# Mutating a minibinder against a Bradyrhizobium MaoC-like protein

The target is a MaoC-like domain-containing protein from Bradyrhizobium.

Target sequence: MLTAFHVGQTHHLGIPITRDDLARYVALSGDTAPLHVDAEFAKAAGFDGVVVHGAYLMALVSRLVGTEFPGPRSVLERADIAFRKPCYAPCDVKLAATVRQISEAVATIVLDIAITDDSGTVLASGKTWHRILDVRSLNDATDNDLPVTV

Starting binder: NMTIETYKDDKGYMFIVVRKGGKITVYLAKLINGKYILTEIINFEEDEDDYLMQLFKDNSVKKV

Predicted complex (target, then binder):
Amino acid sequence: MLTAFHVGQTHHLGIPITRDDLARYVALSGDTAPLHVDAEFAKAAGFDGVVVHGAYLMALVSRLVGTEFPGPRSVLERADIAFRKPCYAPCDVKLAATVRQISEAVATIVLDIAITDDSGTVLASGKTWHRILDVRSLNDATDNDLPVTV
Amino acid sequence: NMTIETYKDDKGYMFIVVRKGGKITVYLAKLINGKYILTEIINFEEDEDDYLMQLFKDNSVKKV
């Protein structure tokens, strides 16, 4: 599967972030820090309004890398992301993943990650490390004897 | 200010790990027809060394 990738290859994903998305993330995570839920607190702290959780942006990176590129045959093993500018909901963000490095010997891919807003401002950037799984070898063993179940 | 360590796996790869100046360069050579042929050069920063060492462990890559 590593032969499907090349250095410099880029994948993009546009994601709207709504206030409802944040409310659902707050409910799921319990992260009620006032920067994220209290506009008056956020403004007093010098922000333009409530700030999208950095961890929610990381969840969107997880969605990109797990469902799109490198995709479901990969395991995200490490992420090192810096948050450059505040993200304010509602907004549309664009995620970009670019292949930085490939190793066939240890079946890994390193991606450069960028998250930008509609104006092109970089909100977050960094690297992710992925192990590429050989699901075919596993399926070949089970196809000989038993039905595949996942 | 430079260290060089050599590792091998059980699939015919040799990994030469050079640590210098905050950078980690891994030269990979595969045993092909009785000779080690350089196949890959991969890079890490010094704060990624723990990831590299875990990657070696997970792939049965052992110090020579």
């Amino acid at each position: 599967m590593l032969t499907a990738f090349h250095v410099g290859q880029t994948h993009h994903l546009g994601i709207p972030i709504t206030r409802d998305d944040l409310a659902r993330y707050v409910a799921l995570s319990g992260d009620t820090a006032p920067l994220h839920v209290d506009a008056e607190f956020a403004k007093a702290a010098g922000f333009d309004g409530v700030v999208v959780h950095g961890a929610y942006l990381m969840a969107l990176v997880s969605r990109l890398v797990g469902t799109e590129f490198p995709g479901p045959r990969s395991v995200l093993e490490r992420a090192d992301i810096a948050f450059r500018k505040p993200c304010y909901a509602p907004c549309d963000v664009k995620l970009a993943a670019t292949v930085r490095q490939i190793s066939e010997a240890v079946a890994t891919i390193v991606l450069d990650i960028a998250i930008t807003d509609d104006s092109g401002t970089v909100l977050a950037s960094g690297k992710t490390w992925h192990r590429i799984l050989d699901v075919r070898s596993l399926n070949d063993a089970t196809d000989n004897d038993l039905p595949v179940t996942v | 200010n430079m260290t060089i360590e050599t590792y091998k796996d059980d699939k015919g790869y040799m990994f030469i790990v050079v640590r210098k100046g905050g950078k980690i360069t891994v030269y990979l050579a595969k045993l092909i027809n009785g000779k080690y042929i350089l196949t890959e050069i991969i890079n890490f920063e010094e704060d990624e060394d723990d990831y590299l060492m875990q990657l070696f462990k997970d792939n049965s890559v052992k110090k020579v």

None of these binders has been made or assayed, so all structures and binding effects are predictions.

## 1. p.Ile42Leu

Ile42, on the binder's fourth strand, rests against target Gln101 and Ser103. With leucine, predicted binding is reduced, and the starting binder remains the running best. The mutant cannot be placed reliably on the target; in this background, the altered branching may fit less well.

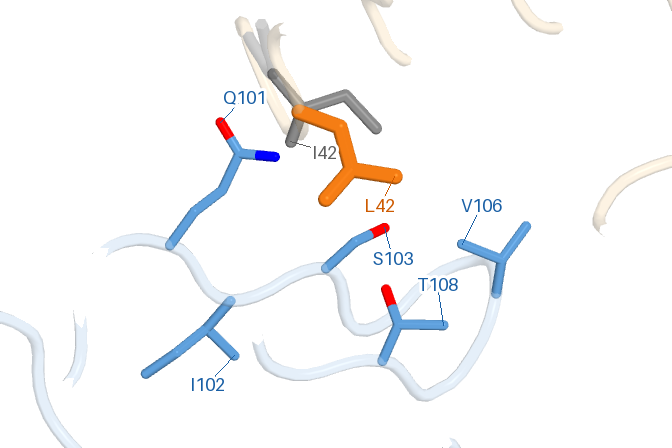
p.Ile42Leu overlaid on the earlier pose near target Gln101 and Ser103, with the old side chain gray, the new one orange and target residues blue. In every panel, a dashed line is a polar contact in that particular model; the discussion ignores those that don't recur across predictions.

## 2. p.Asp58Tyr

Asp58, on the binder's helix, lies near target Glu77, another negative charge. Tyrosine is computed to be strongly unfavorable. No dependable binding geometry emerges, but the bulky ring may cost more than relieving the repulsion gains.

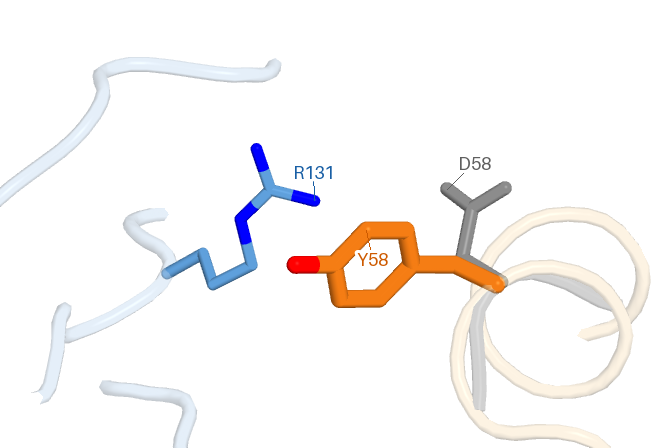
p.Asp58Tyr overlaid on the earlier pose, with target Arg131.

## 3. p.Glu48Pro

The binder's helical Glu48 forms a salt bridge with target Lys127 and leans on Trp129. Proline is predicted to be severely damaging. The complex becomes uncertain, plausibly because proline removes the charge and, lacking an amide hydrogen, can disturb the helix.

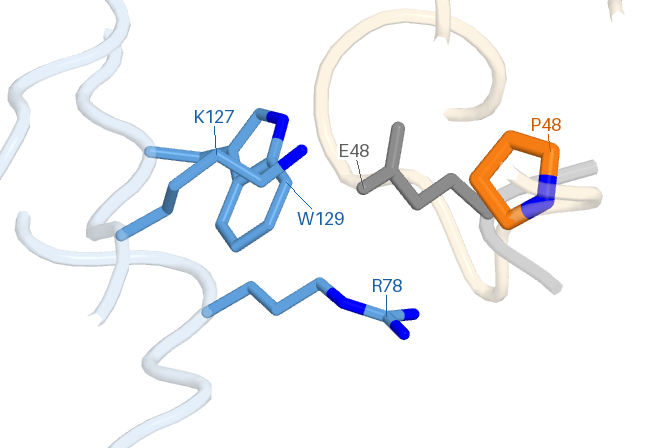
p.Glu48Pro overlaid on the earlier pose, with target Lys127 and Trp129.

## 4. p.Glu48Val

The same binder glutamate, partner to target Lys127 and Trp129, now becomes valine. Computed binding goes down sharply. Again there is no reliable placement, and two different replacements faring alike suggest that glutamate's charge and reach matter.

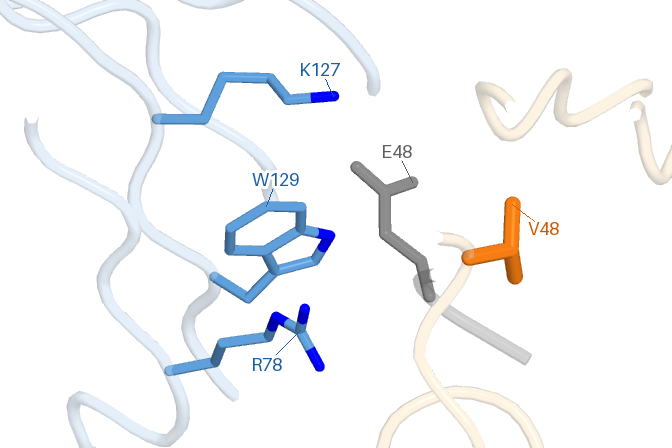
p.Glu48Val overlaid on the earlier pose, with target Lys127 and Trp129.

## 5. p.Glu40Ser

On the binder's fourth strand, Glu40 hydrogen-bonds to target Ser103 and the backbone of Glu104 and Ala105, while lying against Ser103 and the like-charged Glu104. Serine leaves predicted binding greatly reduced. Its contacts are uncertain, but it is probably too short to span this loop.

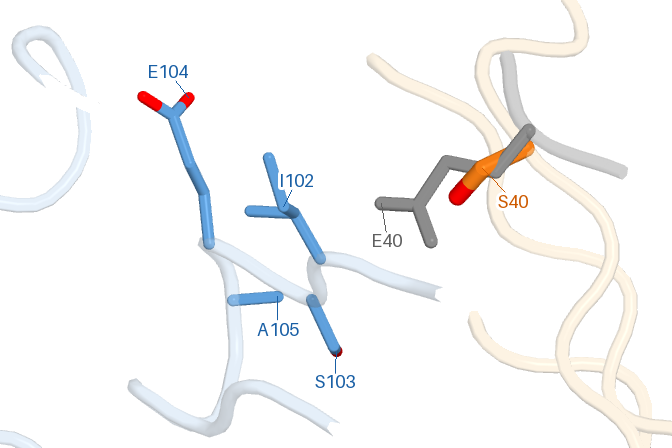
p.Glu40Ser with target Ser103, Glu104 and Ala105.

## 6. p.Leu28Arg

Leu28, on the binder's third strand, only grazes target Ser103 and Ala105. Arginine is computed to be highly unfavorable. The mutant has no well-defined placement; a long, charged side chain may be hard to accommodate so near the target loop.

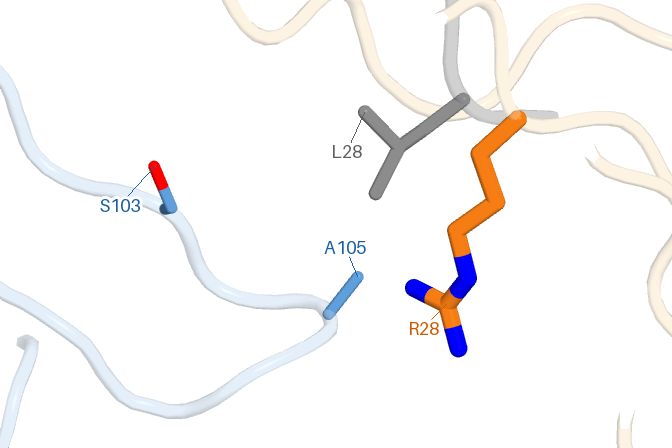
p.Leu28Arg with target Ser103 and Ala105.

## 7. p.Ala29Phe, p.Ile42Leu and p.Phe44Tyr

Ala29, on the binder's third strand, has no lasting target contact. On the fourth, Ile42 meets target Gln101 and Ser103, and Phe44 brushes Gln101 and Trp129. Predicted binding is greatly improved, and this triple mutant becomes the running best.

All three positions keep their contact patterns, so the contacts do not explain the gain, and no single mutation can take the credit. Leu42 was unfavorable alone, which shows that a single mutant need not foretell a combination.

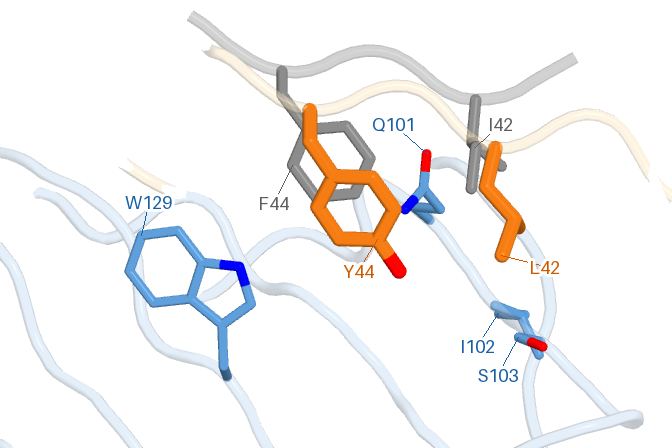
p.Ile42Leu and p.Phe44Tyr with target Gln101, Ser103 and Trp129.

## 8. p.Phe15His

Phe15, on the binder's second strand, covers target Ala105 and Val106. With histidine, computed binding goes down steeply. The smaller, more polar ring only skims both residues, and a new hydrogen bond from binder Glu48 to target Trp129 does not compensate. This patch appears to need a hydrophobic partner.

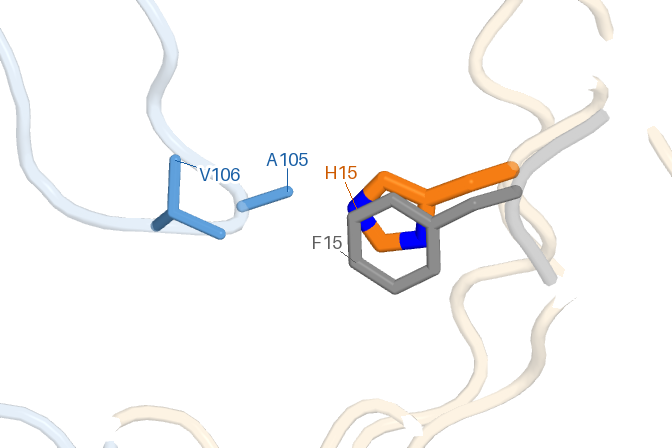
p.Phe15His with target Ala105 and Val106.

## 9. p.Tyr13Asn

Tyr13, on the same binder strand, lies against target Ala105. Asparagine is predicted to be damaging. It makes no persistent target contact, probably because it lacks the ring's reach and nonpolar surface.

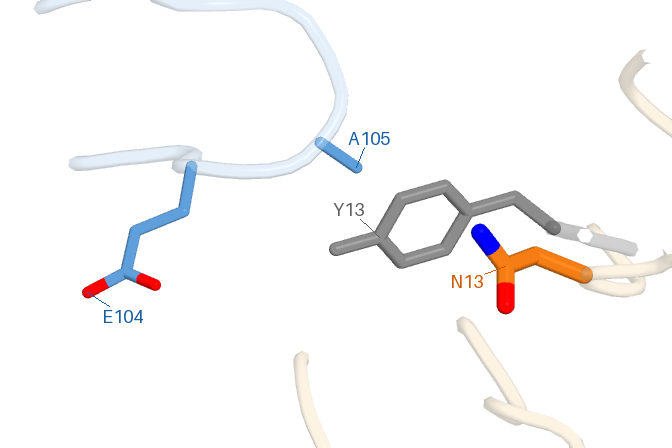
p.Tyr13Asn with target Glu104 and Ala105.

## 10. p.Leu55Val

From the binder's helix, Leu55 presses on target Val106 and Thr108. Valine is computed to be favorable and joins the running best. It keeps both contacts, suggesting that a more compact hydrophobic group fits this spot more comfortably.

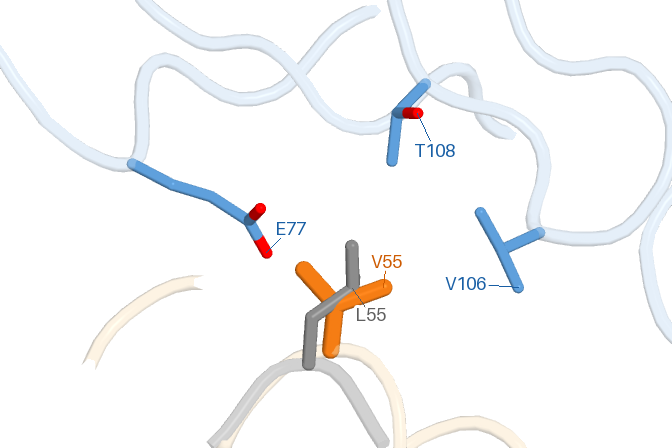
p.Leu55Val with target Val106 and Thr108.

## 11. p.Tyr51Asn

The binder's helical Tyr51 hydrogen-bonds to target Glu77 and nestles against Glu77, Arg78 and Trp129. Predicted binding is much reduced with asparagine. No trustworthy complex results, likely because a short amide cannot supply both a broad surface and a distant hydrogen bond.

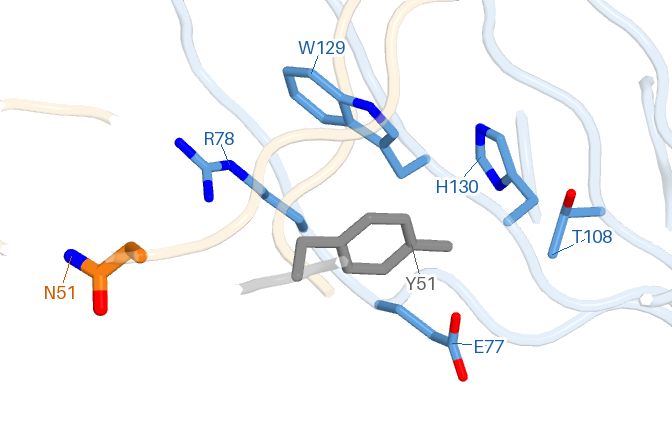
p.Tyr51Asn overlaid on the earlier pose, with target Glu77, Arg78 and Trp129.

## 12. p.Glu48Gln, p.Tyr51Ala and p.Val55Tyr

Along the binder's helix, Glu48 engages target Lys127 and Trp129, Tyr51 meets target Glu77, Arg78 and Trp129, and Val55 touches target Val106 and Thr108. The combination is predicted to be severely damaging. Its placement is unresolved; lost charge at 48, a missing ring at 51 and crowding at 55 could each contribute.

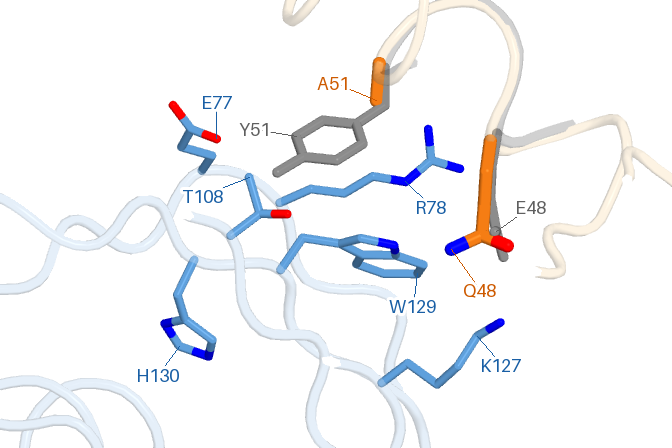
p.Tyr51Ala and p.Glu48Gln overlaid on the earlier pose, with target Glu77, Arg78, Lys127 and Trp129.

## 13. p.Asn43Ser

Asn43, on the binder's fourth strand, makes a backbone hydrogen bond to target Gln101. Predicted binding is essentially unchanged with serine, and the running best keeps asparagine. The bond persists, presumably because it depends little on the side chain.

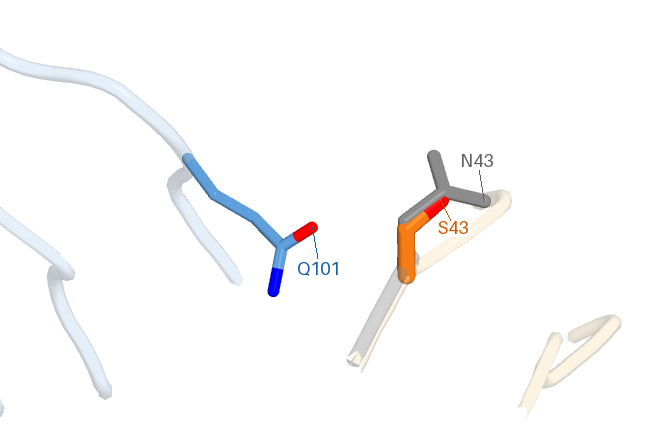
p.Asn43Ser with target Gln101.

## 14. p.Glu40Gln, p.Glu48Gln and p.Ser60Tyr

Binder Glu40 holds the target's Ser103 to Ala105 stretch, binder Glu48 meets Lys127 and Trp129, and Ser60, in a binder loop, has no regular target partner. Computed binding goes far down. The binding geometry is uncertain. Glutamine preserves length but not charge, hinting that one or both carboxylates matter, although Tyr60 may share the blame.

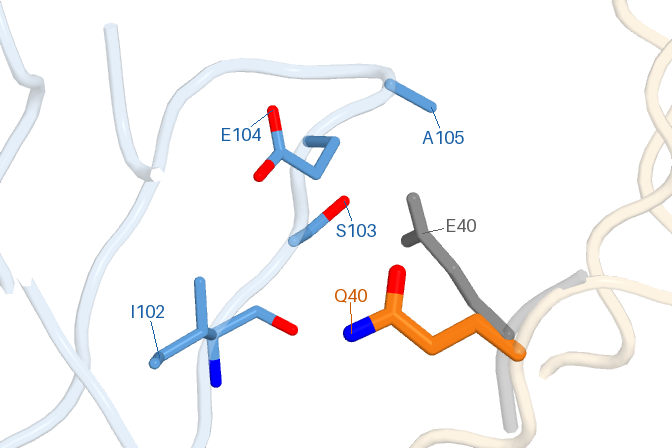
p.Glu40Gln overlaid on the earlier pose, with target Ser103, Glu104 and Ala105.

## 15. p.Glu40Val, p.Leu42Phe and p.Glu48Asn

In the binder, Glu40 bonds to target Ser103 through Ala105, Leu42 sits on target Gln101 and Ser103, and Glu48 contacts target Lys127 and Trp129. Together the mutations are computed to be very unfavorable. Without a reliable complex, the loss of polar anchors cannot be separated from possible crowding by Phe42.

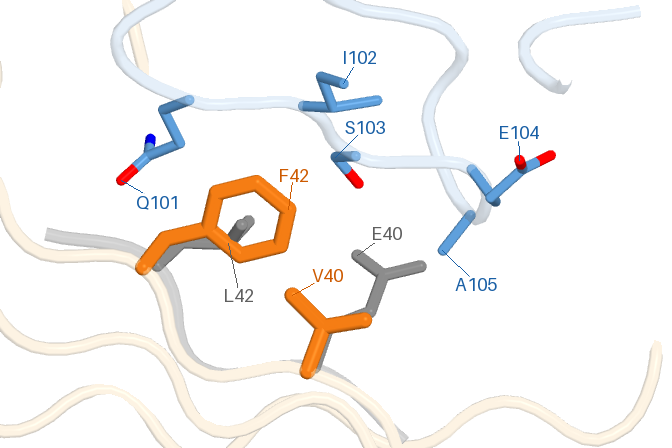
p.Glu40Val and p.Leu42Phe overlaid on the earlier pose, with target Gln101 through Ala105.

## 16. p.Lys11Leu, p.Asn43Asp and p.Glu48Leu

Lys11, in a binder loop, has no consistent target contact. Binder Asn43 makes its backbone bond to target Gln101, and binder Glu48 engages Lys127 and Trp129. Predicted binding is greatly reduced.

Leu11 gains no partner, and Asp43 keeps the bond. Leu48 rests on target Arg78 and Trp129, but the salt bridge disappears, as does binder Asp47's backbone hydrogen bond to Arg78. These polar losses are a plausible cause, though no mutation is tested alone.

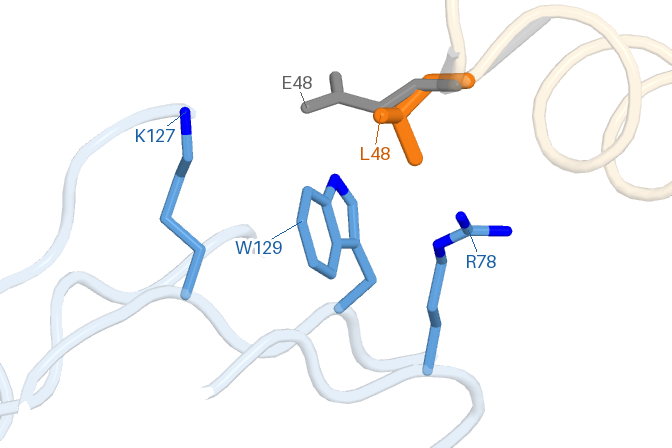
p.Glu48Leu with target Arg78, Lys127 and Trp129.

## 17. p.Leu28Val

In the running best, Leu28 on the third strand sits against target Ala105. Valine is predicted to be advantageous and is carried forward. It touches Ala105 only lightly, so added contact is not the explanation. Valine's preference for strands, or extra room for the target loop, may help.

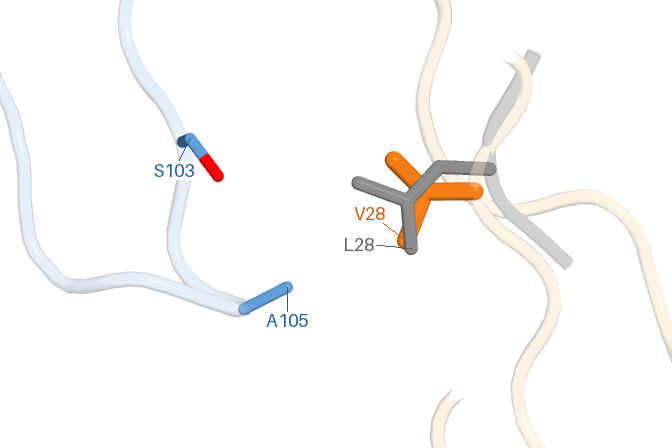
p.Leu28Val with target Ser103 and Ala105.

## 18. p.Val28Gly, p.Glu40His and p.Tyr44Gly

On the binder's sheet, Val28 grazes target Ala105, Glu40 bonds to target Ser103 through Ala105, and Tyr44 brushes target Gln101. Computed binding goes down heavily. The mutant finds no clear placement; two glycines may loosen the sheet, and histidine may not reproduce the carboxylate's hydrogen bonds.

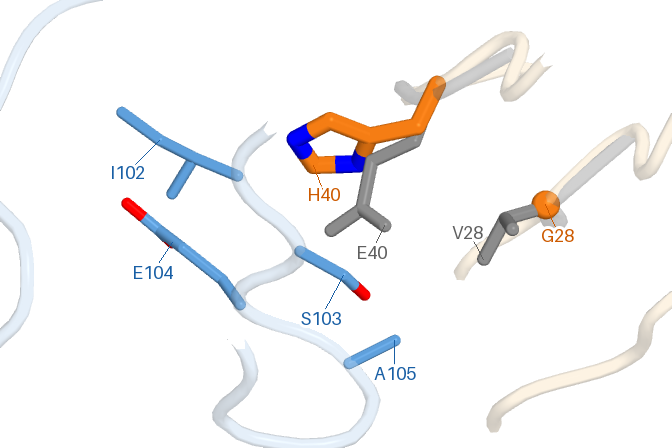
p.Glu40His and p.Val28Gly overlaid on the earlier pose, with target Ser103, Glu104 and Ala105.

## 19. p.Asp47Ser

The binder's helical Asp47 makes a backbone hydrogen bond to target Arg78 and lies near the similarly charged Asp80. Serine is predicted to be tolerated, with little change, and is not retained. The backbone bond survives, and removing the charge brings no clear gain, suggesting that any repulsion is minor.

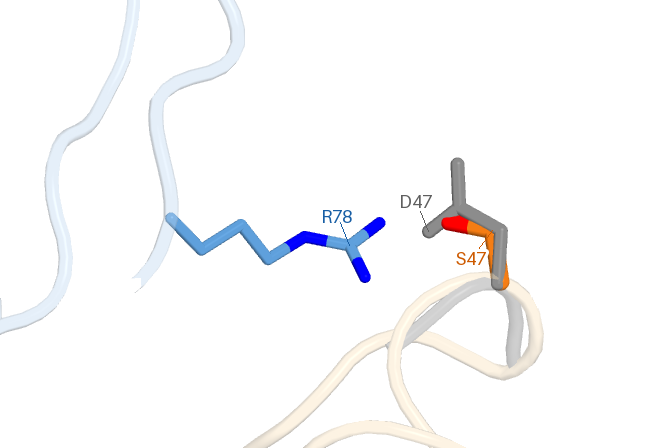
p.Asp47Ser with target Arg78.

## The overall best and what the target wants

The overall best is mutant 17, carrying p.Leu28Val, p.Ala29Phe, p.Ile42Leu, p.Phe44Tyr and p.Leu55Val. Its predicted binding is greatly improved over the start, and its interface is modelled with confidence.

Final binder: NMTIETYKDDKGYMFIVVRKGGKITVYVFKLINGKYILTEILNYEEDEDDYLMQVFKDNSVKKV

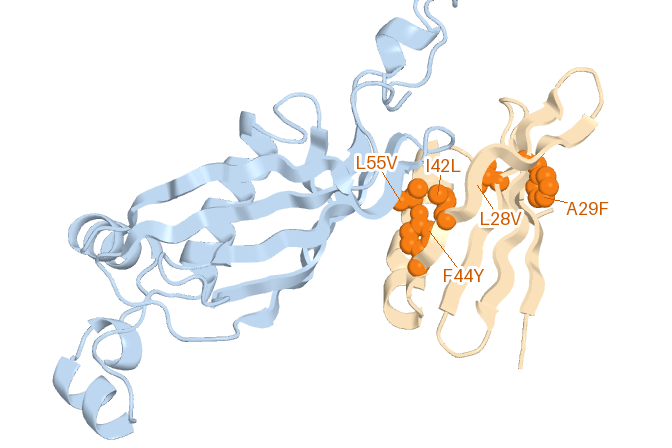
The final complex, with the target pale blue, the binder pale orange and side chains that differ from the start as orange spheres.

The predictions favor three binder anchors: Glu40 to hydrogen-bond with target Ser103 through Ala105, Glu48 to pair with target Lys127 beside Trp129, and Tyr51 to bond with target Glu77 while covering Arg78 and Trp129. They also favor aromatic Tyr13 and Phe15 over the target's nonpolar Ala105 and Val106 patch, compact valines at binder positions 28 and 55, and Phe29, Leu42 and Tyr44 as a set. Binder positions 43 and 47, which bond through the backbone, accept serine.

The changes to avoid, by these predictions, are shortening or neutralizing the anchors, putting smaller polar residues at 13 or 15, and introducing arginine at 28 or tyrosine at 58.